The target is cell division protein ZapA from a Bacteroidales bacterium.

Target sequence: MKQRITIRIAGKEFELDVDAASEEKIRAAVKRINQRIFEKSSGYPMVPRDEILSMILLEEEVRLVEFETLRDKEKEKLLQQLHTLDERLGEYLIGR

Starting nanobody, numbered sequentially along the chain: EVQLVESGGGLVQAGGSLRLSCVASGITLEDSLLAWYRQPPGNERDWVATIHDDDTAYADSVKGRFTVSRDNAKNTLYLQMNSLEPEDTATYYCWDQWVQIWGQGTLVTVSS

Here is the predicted structure of the unmutated complex.
Amino acid sequence: MKQRITIRIAGKEFELDVDAASEEKIRAAVKRINQRIFEKSSGYPMVPRDEILSMILLEEEVRLVEFETLRDKEKEKLLQQLHTLDERLGEYLIGR
Amino acid sequence: EVQLVESGGGLVQAGGSLRLSCVASGITLEDSLLAWYRQPPGNERDWVATIHDDDTAYADSVKGRFTVSRDNAKNTLYLQMNSLEPEDTATYYCWDQWVQIWGQGTLVTVSS
């Protein structure tokens, strides 16, 4: 189920087709991006918009890479735990 | 065409107050990151204040004395300057960081 929404980032309007379930998260992300833009711009008052946005994009991509690494490690742990449980259940059922 | 036009400068005695205005045309200030800069005679432009949405920031030298604000209905940026000192003497410029344009400036002279 798609909705067409309008968002504003760094003074530019965008129209997007988004899942209704995702709209709240997208709007929260937009608010965070605009706050990050203000904070970064205050430290670099003469730097143009595209350079400010590039700095923020890099920072967010570094965070994403870090989170994906952690998530993959946790996923490997969970899969190993499920394999162990499956082996225990199979041994129980065979023993009975 | 996109323009920023400052006004409100003039001669004032130390301890006095002035309010500067920057009227924009061709752009909507509500959507922009806006700042005031000042250039003392013979010196570089120094940052004074920034406003974006509800967030403001000020240079240490003007904190508590200057207030930046915006009237979106008039498409106008303001700088209220109180407790002026001779060191505040400068040409004051309006800056739109997103569009990367300056106004032409308005001269403020603070006499002893």

All structures and binding effects here are model predictions, and experiments might show otherwise.

## Design 1

D31E lengthens a CDR1 aspartate that forms a salt bridge with target Arg8 and touches target Gly11. The predicted effect is neutral, so the starting nanobody remains the parent, the best design so far. Glu31 rests against Arg8 without the salt bridge, suggesting that this pairing is dispensable.

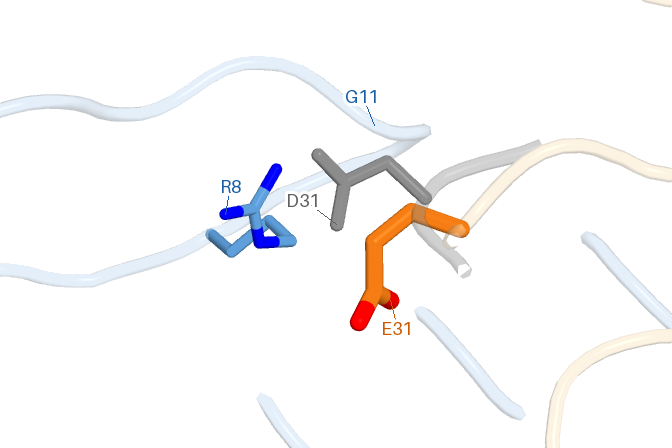
D31E near target Arg8 and Gly11, with the old side chain gray, the new one orange and target residues blue. Dashes in these pictures mark polar contacts in a single prediction; the text counts only contacts that most of the models share.

## Design 2

D55N/T56I/W98G alters two CDR2 residues, Asp55 lying against target Phe38 and Thr56 grazing it, along with CDR3's Trp98, which contacts target Ile37 and Arg49. The predicted effect is negative. The binder cannot be placed reliably, perhaps because glycine removes a large contact surface and loosens the loop.

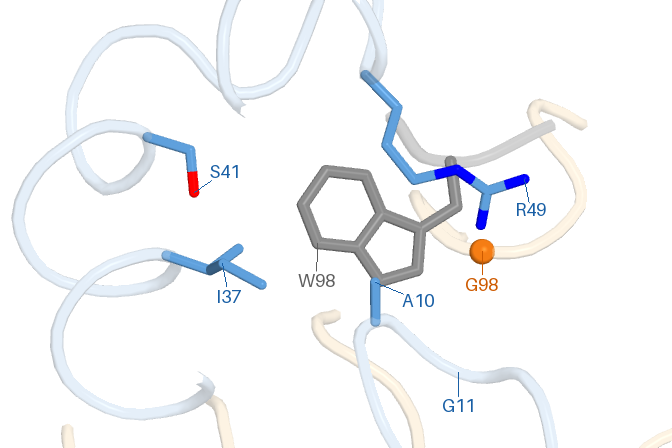
W98G near target Ala10, Ile37 and Arg49.

## Design 3

L33I/D55S/A57T surrounds target Phe38: binder Asp55 rests on it, Ala57 brushes it, and Leu33 brushes both it and target Ser41. These swaps have a negative predicted effect. With no dependable binding geometry, the cause is unclear.

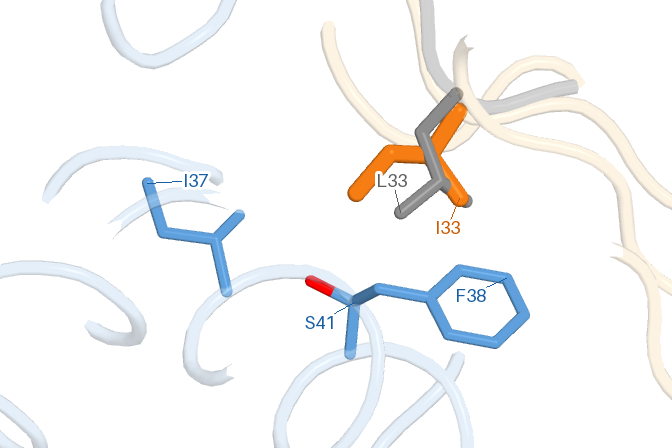
L33I near target Ile37, Phe38 and Ser41.

## Design 4

D31Q/I51F/H52W/W98D replaces the binder's partners for target Arg8 (Asp31), Phe38 (His52 and, faintly, Ile51), and Ile37 and Arg49 (Trp98). The effect is predicted to be negative. The placement is uncertain; a charge beside the target's nonpolar Ile37 and extra bulk near its Phe38 are both plausible causes.

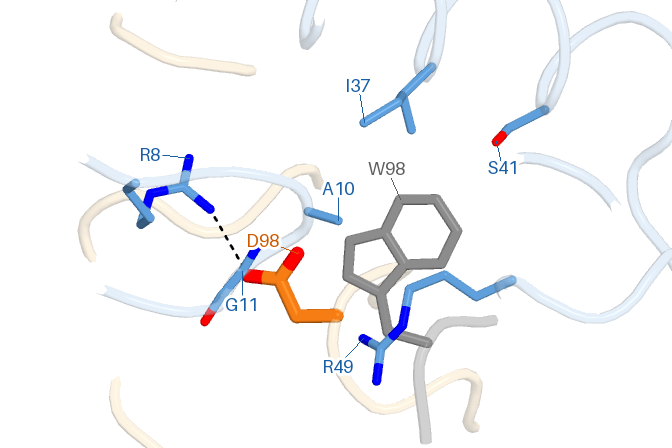
W98D near target Ala10, Ile37 and Arg49.

## Design 5

D55N/W98G/Q100E changes Asp55 at target Phe38, Trp98 at target Ile37 and Arg49, and Gln100 at target Pro48. Again the predicted effect is negative, with no reliable complex. Suspicion falls on the swaps shared with design 2, though neither is isolated.

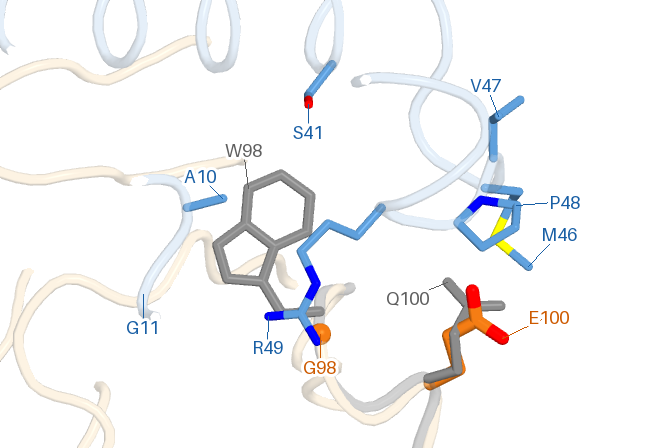
W98G/Q100E near target Pro48 and Arg49, with the variant laid onto the parent's pose.

## Design 6

D31Y/I51F/D55G/W98Y changes Asp31 at target Arg8, Ile51 and Asp55 near target Phe38, and Trp98 at target Ile37 and Arg49. The predicted effect is roughly neutral, and the parent stays. Tyr98 keeps both contacts and also touches target Ala10 and Gly11, while Tyr31 lies against Arg8. Phe51 and Gly55 offer little, but binder Thr50 now meets Phe38. One aromatic ring can apparently stand in for another at position 98.

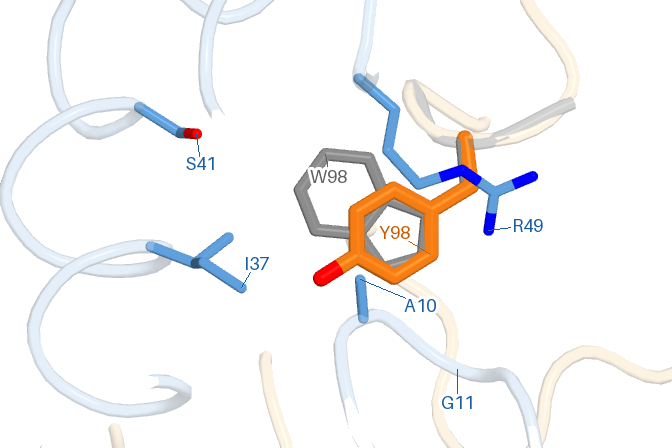
W98Y near target Ala10, Gly11, Ile37 and Arg49.

## Design 7

D31G/L33V/Q97D/W98F alters Asp31 at target Arg8, Leu33 near target Phe38, Trp98 at target Ile37 and Arg49, and Gln97, which hydrogen-bonds to the backbone of target Tyr44 and Val47. A negative effect is predicted. No trustworthy arrangement emerges despite the ring at 98, possibly because aspartate cannot donate hydrogen bonds as glutamine does.

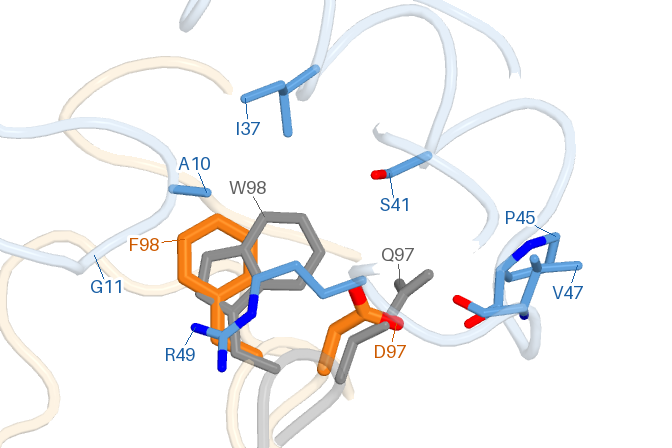
Q97D/W98F near target Ile37, Val47 and Arg49, with the variant laid onto the parent's pose.

## Design 8

D55N alone removes the charge from a residue lying against target Phe38. The predicted effect is strongly positive, and this becomes the parent.

Asn55 keeps that contact. Binder Tyr37 leaves target Met46 to hydrogen-bond with the backbone of target Gly43, binder Trp47 meets target Ser42, and binder Trp95 releases target Pro45 and Met46. A neutral amide probably costs less than a carboxylate to shield from water beside a ring. In hindsight, W98G is the likelier liability in designs 2 and 5.

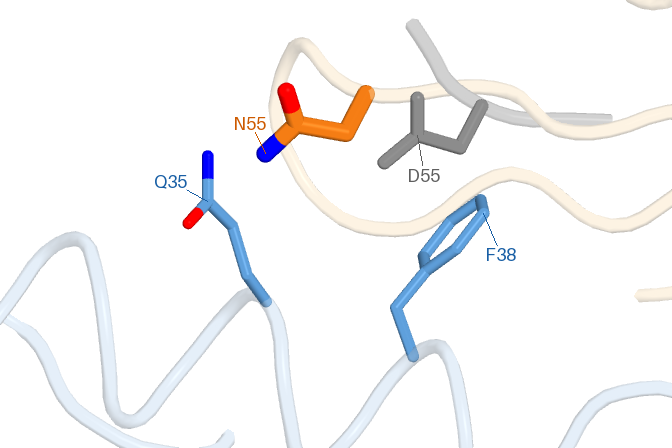
D55N near target Gln35 and Phe38.

## Design 9

Q97F/W98L/Q100E rewrites CDR3. In the new parent, Gln97 and Gln100 hydrogen-bond to the target's 44–47 backbone, while Trp98 contacts target Ala10, Ile37, Arg49 and Ile52. The predicted effect is negative.

The binder shifts: Phe97 takes over Trp98's site and reaches target Leu53, Leu98 moves to target Lys12, and Glu100 forms a salt bridge with Arg49. These gains apparently do not repay the lost hydrogen bonds, including binder Tyr37's to target Gly43.

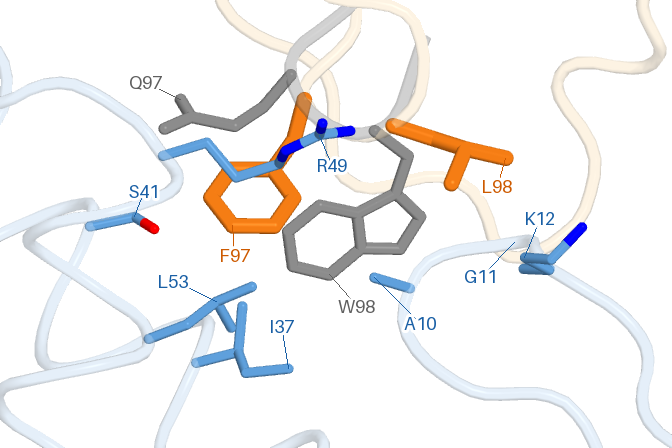
Q97F/W98L near target Lys12, Ile37 and Leu53, with the old binder laid onto the new pose.

## Design 10

D53I replaces a CDR2 aspartate that, in this parent, forms a salt bridge with target Arg8. The predicted effect is strongly negative. Ile53 finds no lasting partner, and although binder Glu30 pairs with Arg8 instead, binder Tyr37 loses target Gly43. The Asp53 bridge probably helps hold this particular pose.

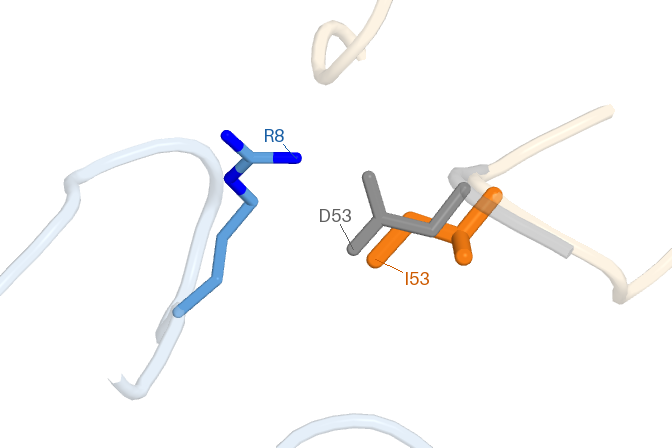
D53I near target Arg8.

## Design 11

D53E/W98L/Q100D changes Asp53 at target Arg8, Trp98 at the patch around target Ile37, and Gln100 at the backbone of target Pro45. A large negative effect is predicted. The complex is too uncertain to interpret, but neither 97 nor 98 now offers a ring to that patch.

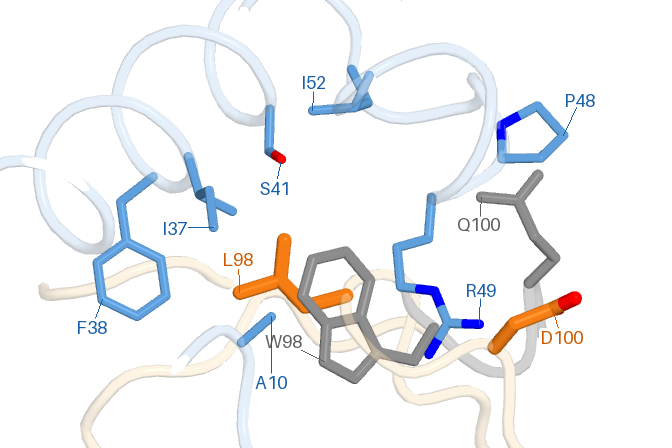
W98L/Q100D near target Ile37, Pro48 and Arg49.

## Design 12

L33H/I51Y/D53F/T56V alters Leu33 at target Ser41, Asp53 at target Arg8, and Ile51 and Thr56 at the fringe of target Phe38. The predicted effect is sharply negative. His33 hydrogen-bonds to Ser41 and Phe53 touches Arg8 and target Asn34, while Tyr51 and Val56 add little. As in design 10, the Asp53 bridge and binder Tyr37's bond to target Gly43 vanish together, suggesting a shared cause.

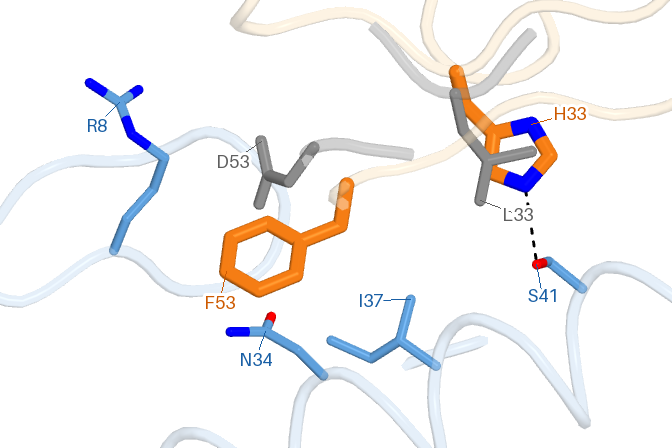
L33H/D53F near target Arg8, Asn34 and Ser41.

## Design 13

D31E/Q97F/W98A/Q100D changes Asp31, salt-bridged to target Arg8; Gln97 and Gln100, bonded to the target's 44–47 backbone; and Trp98, at the patch around target Ile37. The predicted effect is positive, making this the parent.

The binder shifts, seating Phe97 against target Ile37, Ser41, Arg49, Ile52 and Leu53. Ala98 touches target Ala10, the backbone at 97 and 98 hydrogen-bonds to Arg49, and Asp100 forms a salt bridge with it. Glu31 rests on Arg8 and makes a backbone bond with target Gly11. Alanine may accommodate the relocated ring better than design 9's leucine, although positions 31 and 100 also differ.

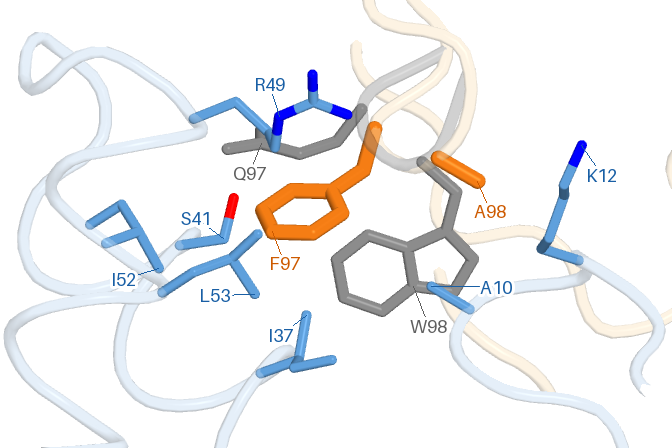
Q97F/W98A near target Ala10, Ile37, Arg49 and Leu53, with the old binder laid onto the new pose.

## Design 14

E31T/T50R/N55W/D100T replaces Glu31 and Asp100, partners of target Arg8 and Arg49, and Thr50 and Asn55, which both touch target Phe38. Its predicted effect is strongly negative. No reliable placement is found; losing acids beside the arginines or crowding Phe38 could be responsible.

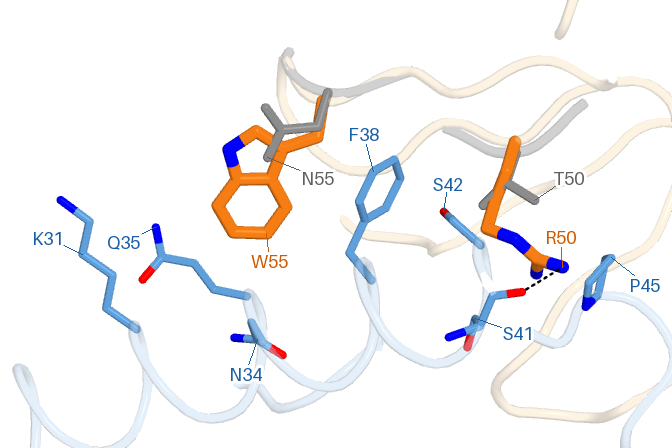
T50R/N55W near target Asn34, Phe38 and Ser42.

## Design 15

E31S/T50V/N55L again changes Glu31 at target Arg8, and Thr50 and Asn55 at target Phe38. This too has a large negative predicted effect, with the binding geometry unresolved. Simply making Phe38's neighbors more hydrophobic may not help, though E31S confounds that reading.

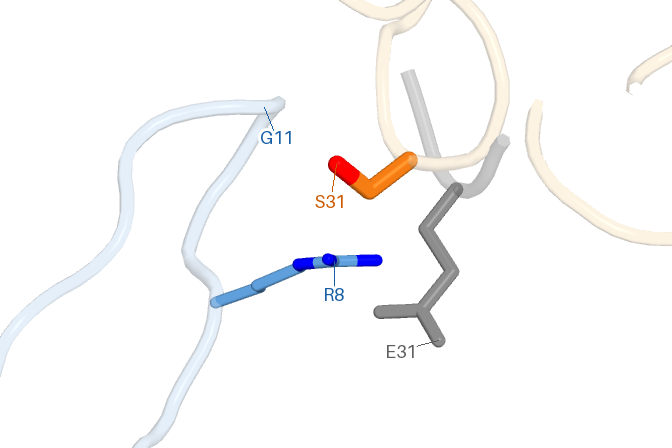
E31S near target Arg8 and Gly11.

## Design 16

D53E/T56V/V99S alters peripheral residues: Asp53 no longer has a steady partner in this parent, Thr56 skims target Phe38, and Val99 skims target Arg49. The predicted effect is positive, and the swaps are kept. The new residues are just as peripheral, so their contacts do not explain the gain.

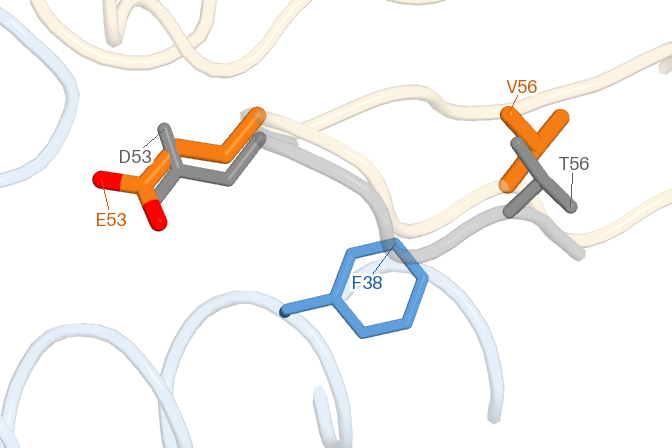
D53E/T56V near target Phe38.

## What the predictions favor

Design 16 is the best overall, with a confidently modelled interface and a large positive predicted effect relative to the start. It carries D31E/D53E/D55N/T56V/Q97F/W98A/V99S/Q100D.

Final sequence: EVQLVESGGGLVQAGGSLRLSCVASGITLEESLLAWYRQPPGNERDWVATIHEDNVAYADSVKGRFTVSRDNAKNTLYLQMNSLEPEDTATYYCWDFASDIWGQGTLVTVSS

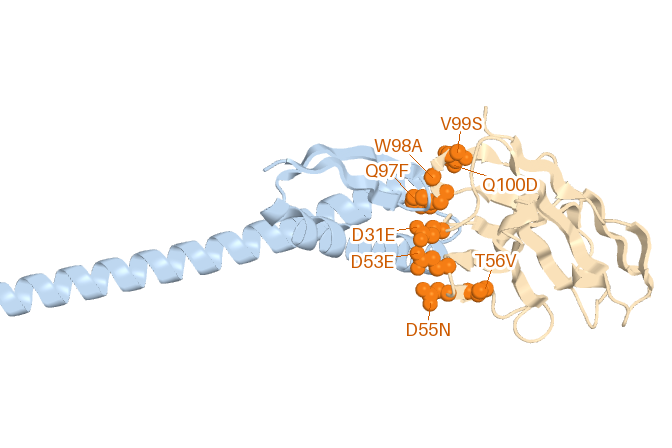
The final complex, with the target pale blue, the binder pale orange and side chains that differ from the start as orange spheres.

The predictions favor a CDR3 aromatic ring against target Ile37 and Arg49, either at binder position 98 or, in the final design, as Phe97 reaching target Ile52 and Leu53 with a small Ala98 beside it. Target Phe38 is best met by uncharged, moderately sized side chains: binder Leu33, Thr50, His52 and Asn55, the last being the only swap with an isolated benefit.

Acids at binder positions 31 and 100 suit target Arg8 and Arg49, although only Glu31 forms a salt bridge in the final model. Framework Tyr37 and Trp47 complete the interface around target Pro45.

The predictions disfavor leaving both 97 and 98 without a ring and making position 53 hydrophobic while it pairs with Arg8. Less certainly, since those swaps came in groups, they disfavor bulky replacements at 50, 52 and 55 around Phe38.